Substitutions in a minibinder against Paenibacillus GreA

A helical phenylalanine, directly after a proline, marks the site studied here on the transcription elongation factor GreA from Paenibacillus. Around it lie strands and loops bearing both hydrophobic and acidic side chains.

Target sequence, possibly a single domain: MSHSPLDSARMQLIHQLVYFDEERFHILDNYFANERTKKIGEQFVEDYTRTLESIIANFEEESLHSVALIGSRVQTLDEGFEDSYTIVFPHQADPDRNQISFLAPFGFQLLLASQDESRTIETPIGSSNVQVRQVKYVNMGEPYDKPRL

Starting binder, 70 residues: MTEEQKSIIKEAYFEIKKLGDKKEAVEYMKKLDKLTLILLKDYIKGMIDFIDGNSKYWKEILEEIDKLIK

Predicted complex (target, then binder):
């Protein structure tokens, strides 16, 4: 039986839940190591996995595209400048193709944004108000770089 | 940094990104004054980290800015 794009997307989100369950402490210890960032990392894992569970449980195409996930393409508007980024796991990162890691500061700040939401993004030259114009899951959210059974 | 400087630097960054070609980017950057190039260099360095950048393109752009600044 072939998988539809939606079936493949749902499977990737399930794999992400497993990934965060298995890698929670590694992620926190390596990327959110000090007291201030540790609280941010813990809150992110809670909010993101709760969102994944909700989308997986009530899986519909509208829910899948409702917020920026790891594997989503996000179209942005920053003071008249439009761009498009795909948020991915680190092994898929390729800045020259606008594939940014969810652990990169920009990618991290875009997670869970909804269409038409404006966010204050902390950039190297200060805060910027970035509007999220479109969110679409594009099946780039597989956490493992090799197949798992 | 003034708001005007931030706007000029952002415009330059997005134009260079849109060009996506080193030779065209160099021709664009030749039109910028040295202060703008210095600020743009610092901005690009920060953006590489901000995007988690192992970007070949932006590293090449930084090398070209260094040539233009000296």
């Amino acid at each position: 039986m072939s998988h539809s794009p939606l079936d493949s997307a749902r499977m990737q989100l399930i794999h992400q839940l497993v990934y965060f369950d298995e890698e929670r402490f590694h992620i926190l210890d390596n990327y959110f190591a000090n007291e201030r960032t540790k609280k941010i990392g813990e809150q992110f894992v809670e909010d993101y996995t709760r969102t994944l569970e909700s989308i997986i449980a009530n899986f519909e195409e509208e829910s899948l595209h409702s917020v920026a996930l790891i594997g989503s393409r996000v179209q942005t508007l920053d003071e008249g400048f439009e761009d498009s980024y795909t948020i991915v796991f680190p092994h898929q990162a390729d800045p020259d193709r606008n594939q940014i890691s969810f652990l990169a500061p920009f990618g991290f700040q875009l997670l869970l944004a909804s269409q038409d939401e404006s966010r204050t993004i902390e950039t190297p030259i200060g805060s910027s108000n970035v509007q999220v114009r479109q969110v679409k899951y594009v099946n780039m959210g597989e956490p493992y770089d090799k197949p798992r059974l | 940094m003034t708001e005007e400087q931030k706007s000029i630097i952002k415009e330059a960054y997005f134009e260079i990104k849109k060009l996506g070609d080193k030779k065209e980017a160099v021709e664009y950057m030749k039109k910028l004054d040295k202060l703008t190039l210095i600020l743009l260099k610092d901005y690009i360095k920060g953006m590489i980290d901000f995007i988690d950048g192992n970007s070949k393109y932006w590293k090449e752009i930084l090398e070209e800015i260094d040539k233009l600044i000296k």

Structures and binding effects alike were computed, so they are plausible estimates rather than measurements. In the starting model, binder helix 1 lay against the target's strands, helix 3 met target Phe106 and Pro124, and the following loop reached target Asp96. Each variant was built on the running best and compared with it.

1. Asp52→Lys reversed a charge in the binder loop after helix 3, where the aspartate grazed target Pro95, Ser101 and Ala104. Predicted affinity fell. No reliable binding pose emerged, and such light contacts did not explain why.

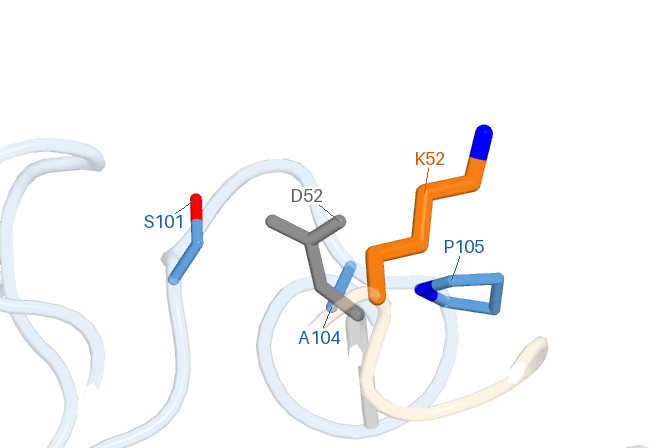
Asp52→Lys beside target Ser101, Ala104 and Pro105, with the old side chain gray, the new one orange and target residues blue. Dashes in these pictures mark polar contacts in a single prediction; the text goes by what most predictions agree on, which may be fewer bonds.

2. Ser55→Asp replaced a loop serine that rested on target Pro95 and hydrogen-bonded to Asp96. The variant came out behind in the prediction. Its pose was uncertain, plausibly because a hydroxyl donor had become a carboxylate that would repel Asp96.

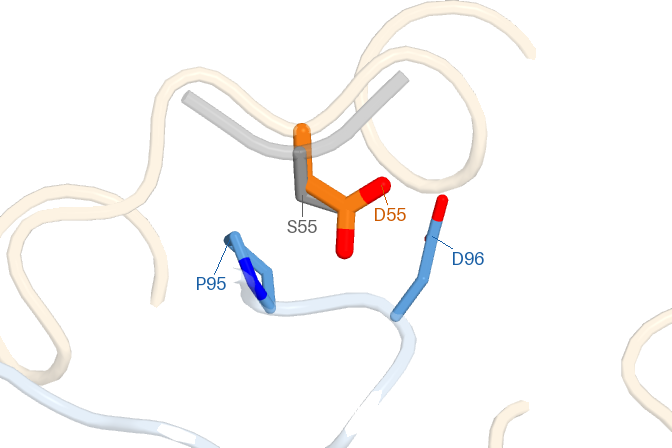
Ser55→Asp with target Pro95 and Asp96.

3. Ile51→Asn altered a helix 3 residue that lay against target Ile100. The substitution was expected to hurt. The binder could not be placed with confidence, suggesting that a small polar amide suited this hydrophobic spot poorly.

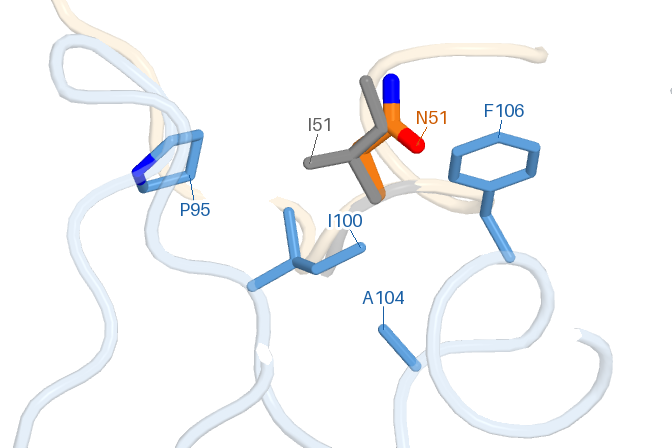
Ile51→Asn among target Pro95, Ile100, Ala104 and Phe106.

4. Ile51→Met exchanged the same Ile100 contact residue for an unbranched one. Predicted affinity rose, and the variant became the running best. Methionine kept Ile100 and also reached target Tyr85 and Phe106, probably because its longer, flexible chain could extend between the aromatic rings.

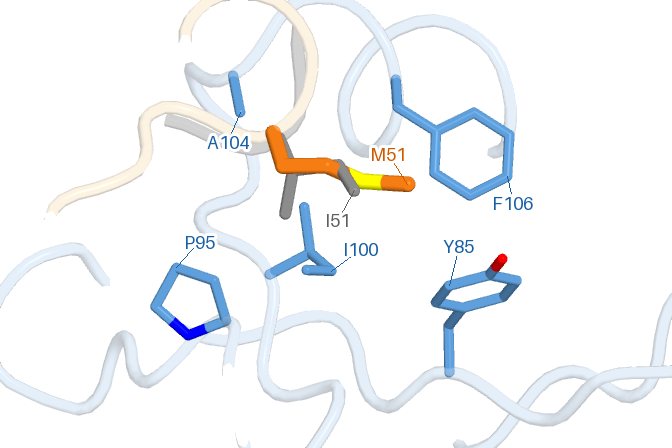
Ile51→Met among target Tyr85, Pro95, Ile100, Ala104 and Phe106.

5. Tyr43→Leu removed a helix 3 ring that leaned on target Ile125. The result was expected to be a weaker binder. Leucine still met Ile125, and binder Ser55 gained packing on Asp96, but binder Lys10 lost its bonds to Asp78 and Ser128, and Glu11 left target Phe81. The larger ring may have helped to position helix 1.

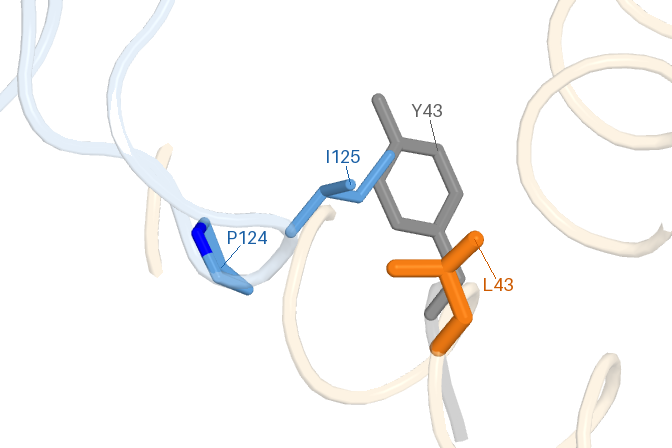
Tyr43→Leu with target Pro124 and Ile125.

6. Gly53→Leu added a side chain to a loop position that only brushed target Pro95. This variant came out behind in the prediction. Leucine made no firmer contact there. Binder Phe14 gained Asp83, but Lys10 lost Ile125, Met51 lost Ile100, and Lys17 lost its hydrogen bond to Tyr85, suggesting a shift in how the binder sat.

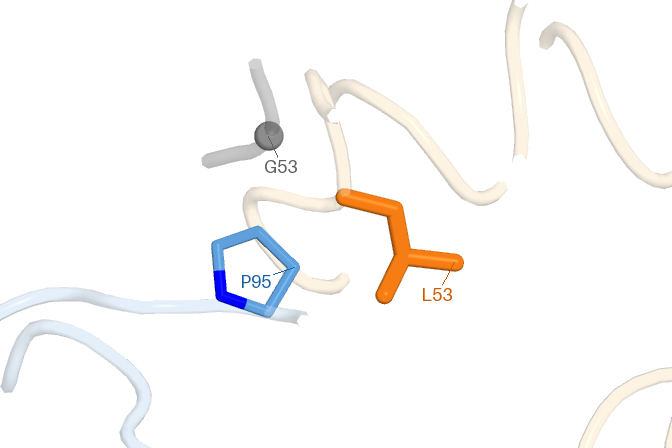
Gly53→Leu near target Pro95.

7. Gly53→Asp put a short acid at the same position beside Pro95. Predicted affinity dropped. Aspartate settled against the proline and binder Phe14 again reached Asp83, but the hydrogen bonds from binder Ser55 and Lys56 to Asp96 disappeared, as did that from Lys17 to Tyr85. The loop may have needed a backbone shape that glycine adopts most easily.

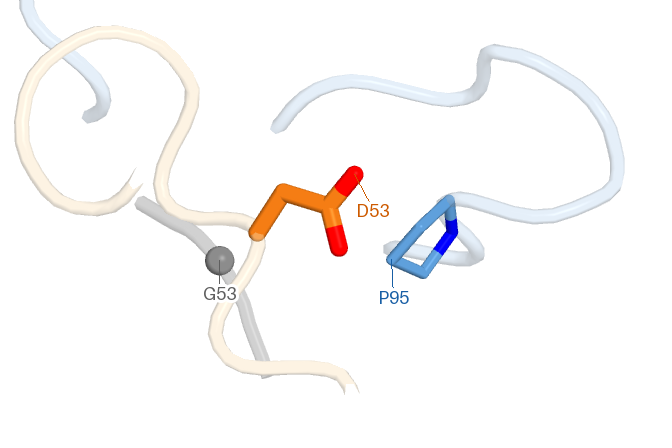
Gly53→Asp near target Pro95.

8. Lys17→Ser shortened a helix 1 residue that formed a salt bridge with target Asp83 and hydrogen bonds with Tyr85 and Asn98. Predicted affinity fell sharply. Serine held no lasting contact with the target, presumably lacking both the reach and the charge to serve this polar cluster.

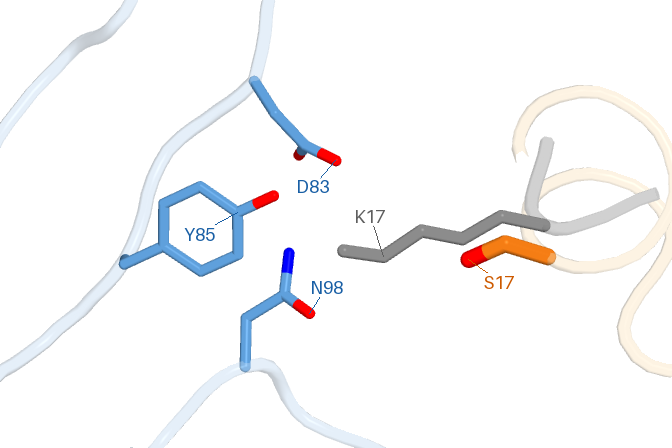
Lys17→Ser facing target Asp83, Tyr85 and Asn98.

9. Phe50→Asp replaced a helix 3 ring that covered target Pro105, Phe106, Glu122, Thr123 and Pro124, at a position whose backbone hydrogen-bonded to that of Phe106. The variant came out far behind in the prediction. Aspartate kept the backbone bond and both prolines but lost the other packing, while binder Met51 slipped off Phe106 and helix 1 contacts rearranged. Burying a charge against this largely nonpolar surface was probably costly.

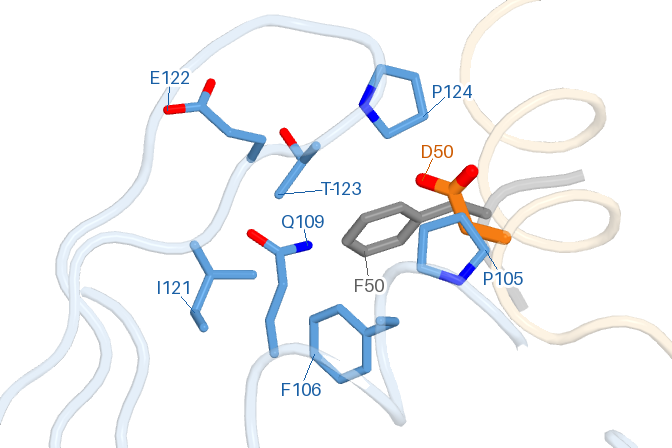
Phe50→Asp with target Pro105, Phe106 and Ile121 through Pro124.

10. Phe14→Asp changed a helix 1 residue that lay on target Phe81. It was expected to hurt binding. Aspartate still touched Phe81, but likely made a poorer partner for the ring and brought negative charge close to target Asp83.

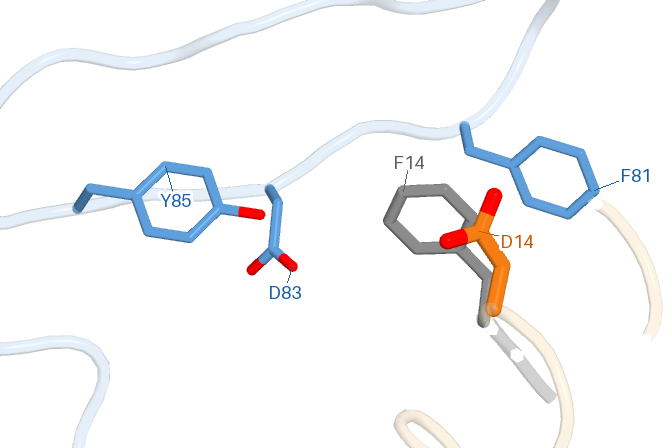
Phe14→Asp with target Phe81, Asp83 and Tyr85.

11. Gly53→Phe placed an aromatic ring where glycine had skimmed Pro95. The prediction put this variant behind. The ring packed against target Pro95 and Ile100, and binder Phe14 gained Asp83, yet the same hydrogen bonds to Asp96 and Tyr85 were lost as with aspartate. Since aliphatic, acidic and aromatic replacements all fell short, having a side chain at all was the likely problem.

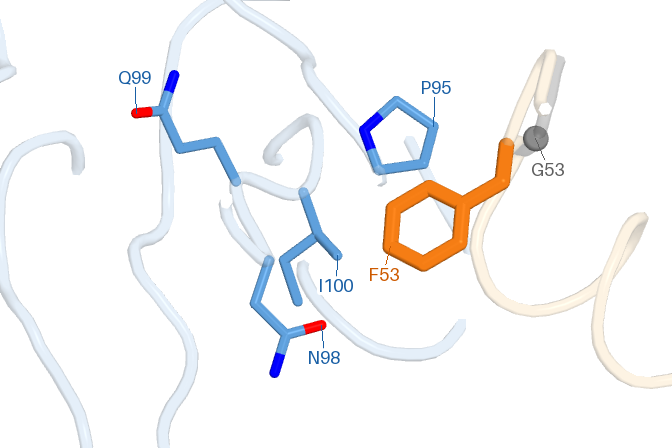
Gly53→Phe with target Pro95, Asn98, Gln99 and Ile100.

12. Met51→Leu introduced a branch in the residue spanning target Tyr85, Ile100 and Phe106. A weaker binder was expected. Leucine retained Ile100 and Phe106 but, like isoleucine, missed Tyr85, and a new contact between binder Phe14 and Asp83 did not compensate. Reach appeared to matter alongside hydrophobicity.

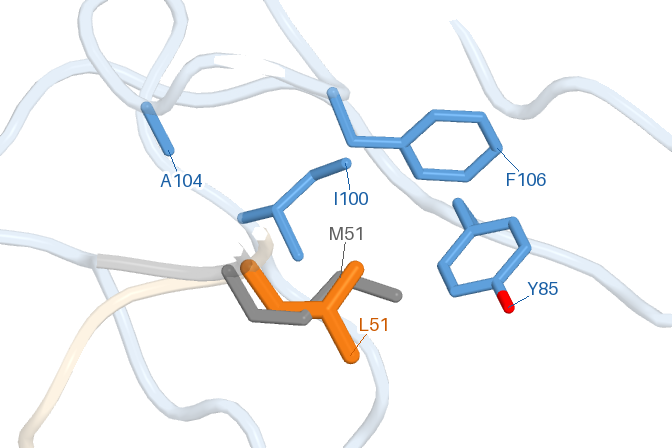
Met51→Leu among target Tyr85, Ile100, Ala104 and Phe106.

13. Met51→Tyr put a phenol in place of the chain touching Tyr85, Ile100 and Phe106. Predicted affinity fell steeply. No dependable pose was found, perhaps because the rigid ring could not fit a space that accommodated slender methionine.

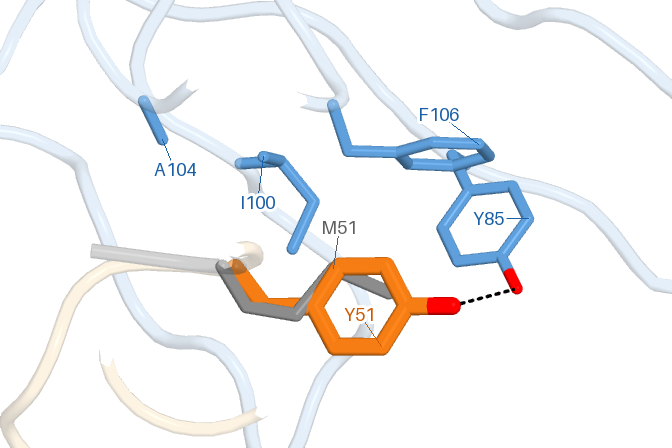
Met51→Tyr among target Tyr85, Ile100, Ala104 and Phe106.

14. Phe50→Leu reduced the side chain lying across target Pro105, Phe106 and Glu122 through Pro124. It came out ahead in the prediction and was carried forward. Leucine kept the backbone bond to Phe106 and packed on Thr123 and Pro124. Elsewhere, binder Met1 gained Ile125, Lys10 gained Phe81, and Tyr43 gained Pro124. A smaller group that was still nonpolar may have let the rest of the binder settle closer.

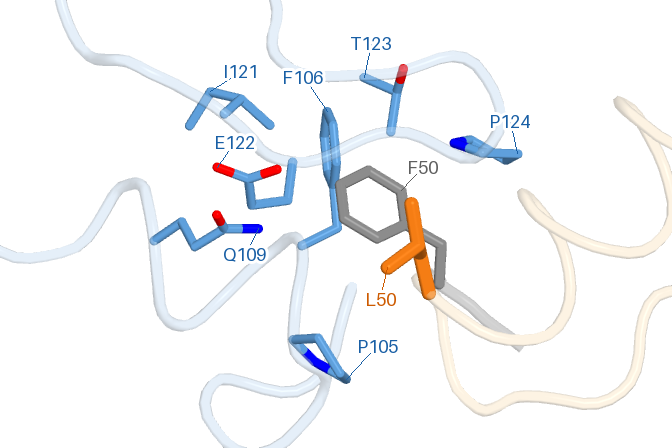
Phe50→Leu with target Pro105, Phe106 and Ile121 through Pro124.

15. Glu11→Phe replaced a helix 1 acid that rested on target Phe81. The substitution was expected to help, and this variant became the running best. The new ring also lay on Phe81, although binder Leu50 lost Pro124. Aromatic packing probably suited Phe81 better, and removing a negative charge near target Asp78 and Glu79 may have contributed.

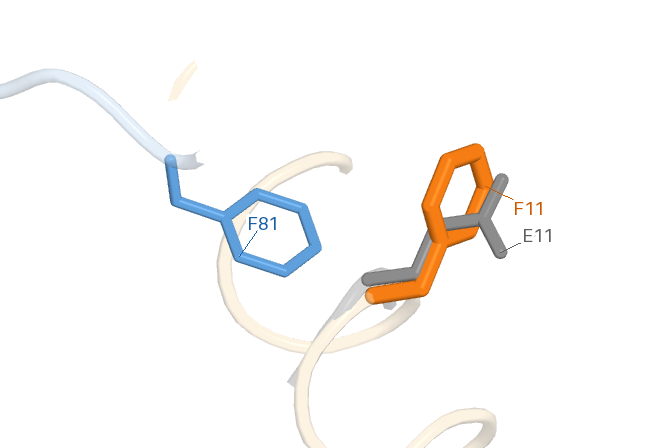
Glu11→Phe against target Phe81.

16. Lys10→Asn changed a helix 1 lysine that formed salt bridges with target Asp78 and Glu79, hydrogen-bonded to Ser128 and lay along Phe81. Predicted affinity declined. Asparagine only grazed Glu79 and Phe81, apparently too short for this network and without a charge to pair with the acids.

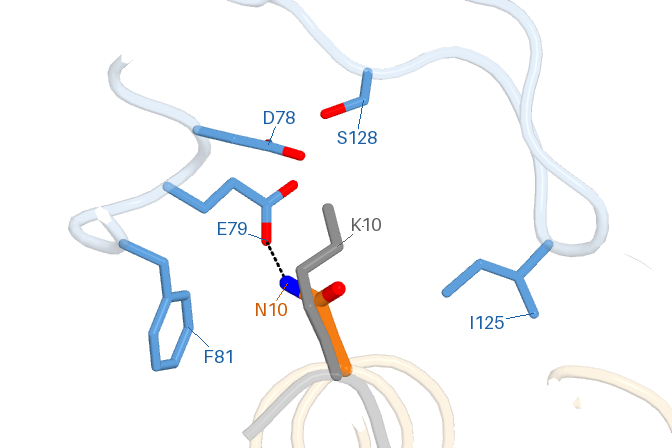
Lys10→Asn with target Asp78, Glu79, Phe81, Ile125 and Ser128.

17. Leu50→Phe restored the original ring where leucine now sat against target Pro105 and Phe106, with its backbone bond intact. The reversion was expected to hurt. Phenylalanine added packing along Ile121 through Pro124, but the contacts that binder Met1, Lys10 and Tyr43 had gained in variant 14 vanished. Broader local contact again seemed to come at the expense of the overall fit.

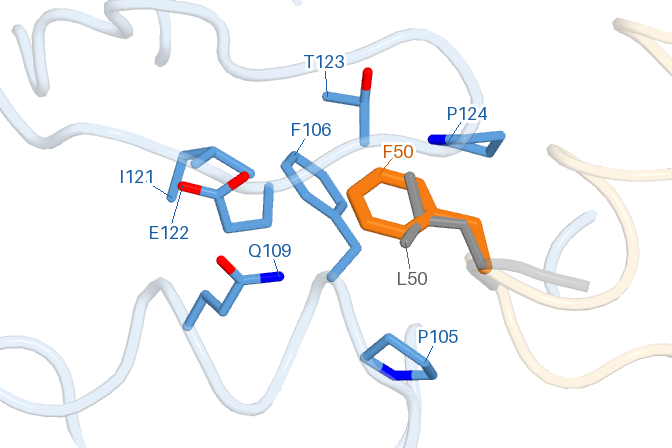
Leu50→Phe with target Pro105, Phe106 and Ile121 through Pro124.

18. Asp49→Glu lengthened a helix 3 acid that lay just within reach of target Pro105. Predicted affinity was essentially unchanged, and the running best was kept. Glutamate remained equally peripheral, which probably explained the tolerance, although binder Lys10 lost its packing on Phe81.

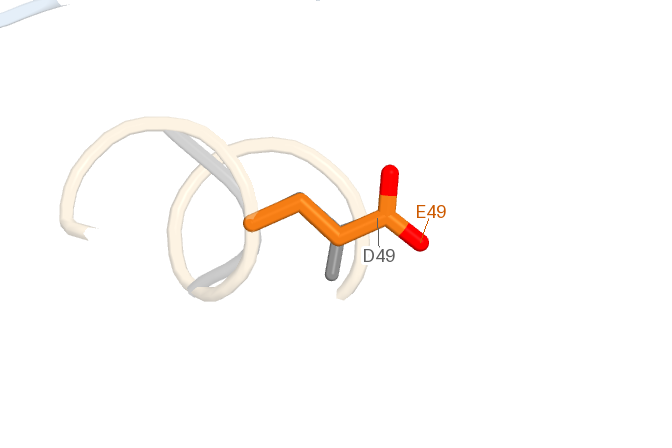
Asp49→Glu, with no target residue close enough to be drawn.

The best design overall was variant 15, carrying Glu11→Phe/Phe50→Leu/Ile51→Met. It came out far ahead of the starting binder in the prediction, with a confidently modelled interface.

Final sequence: MTEEQKSIIKFAYFEIKKLGDKKEAVEYMKKLDKLTLILLKDYIKGMIDLMDGNSKYWKEILEEIDKLIK

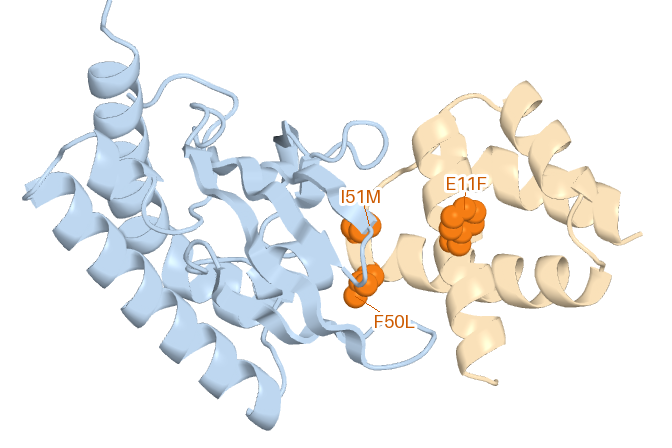
The final complex, with the target pale blue, the binder pale orange and the side chains that differ from the start as orange spheres.

Against this target, the predictions favored nonpolar side chains of well-matched size around target Phe106. Binder position 50, whose backbone bonded to Phe106, did best with leucine, less well with phenylalanine and much worse with aspartate. Position 51 favored a long, flexible methionine spanning Tyr85, Ile100 and Phe106 over branched, polar or aromatic alternatives. Tyrosine was preferred to leucine at position 43, beside target Pro124 and Ile125.

On helix 1, the predictions favored phenylalanines over acids at positions 11 and 14, against target Phe81. These were flanked by long, positive side chains: Lys10 for target Asp78, Glu79 and Ser128, and Lys17 for Asp83, Tyr85 and Asn98. The loop did best with Asp52, Gly53 and Ser55 retained and its hydrogen bonds to target Asp96 intact, while position 49 accepted either acid. The changes to avoid, as modelled, were short neutral replacements for the lysines, acids facing Phe81, Asp96 or Phe106, and added bulk that gained local contacts while disturbing others.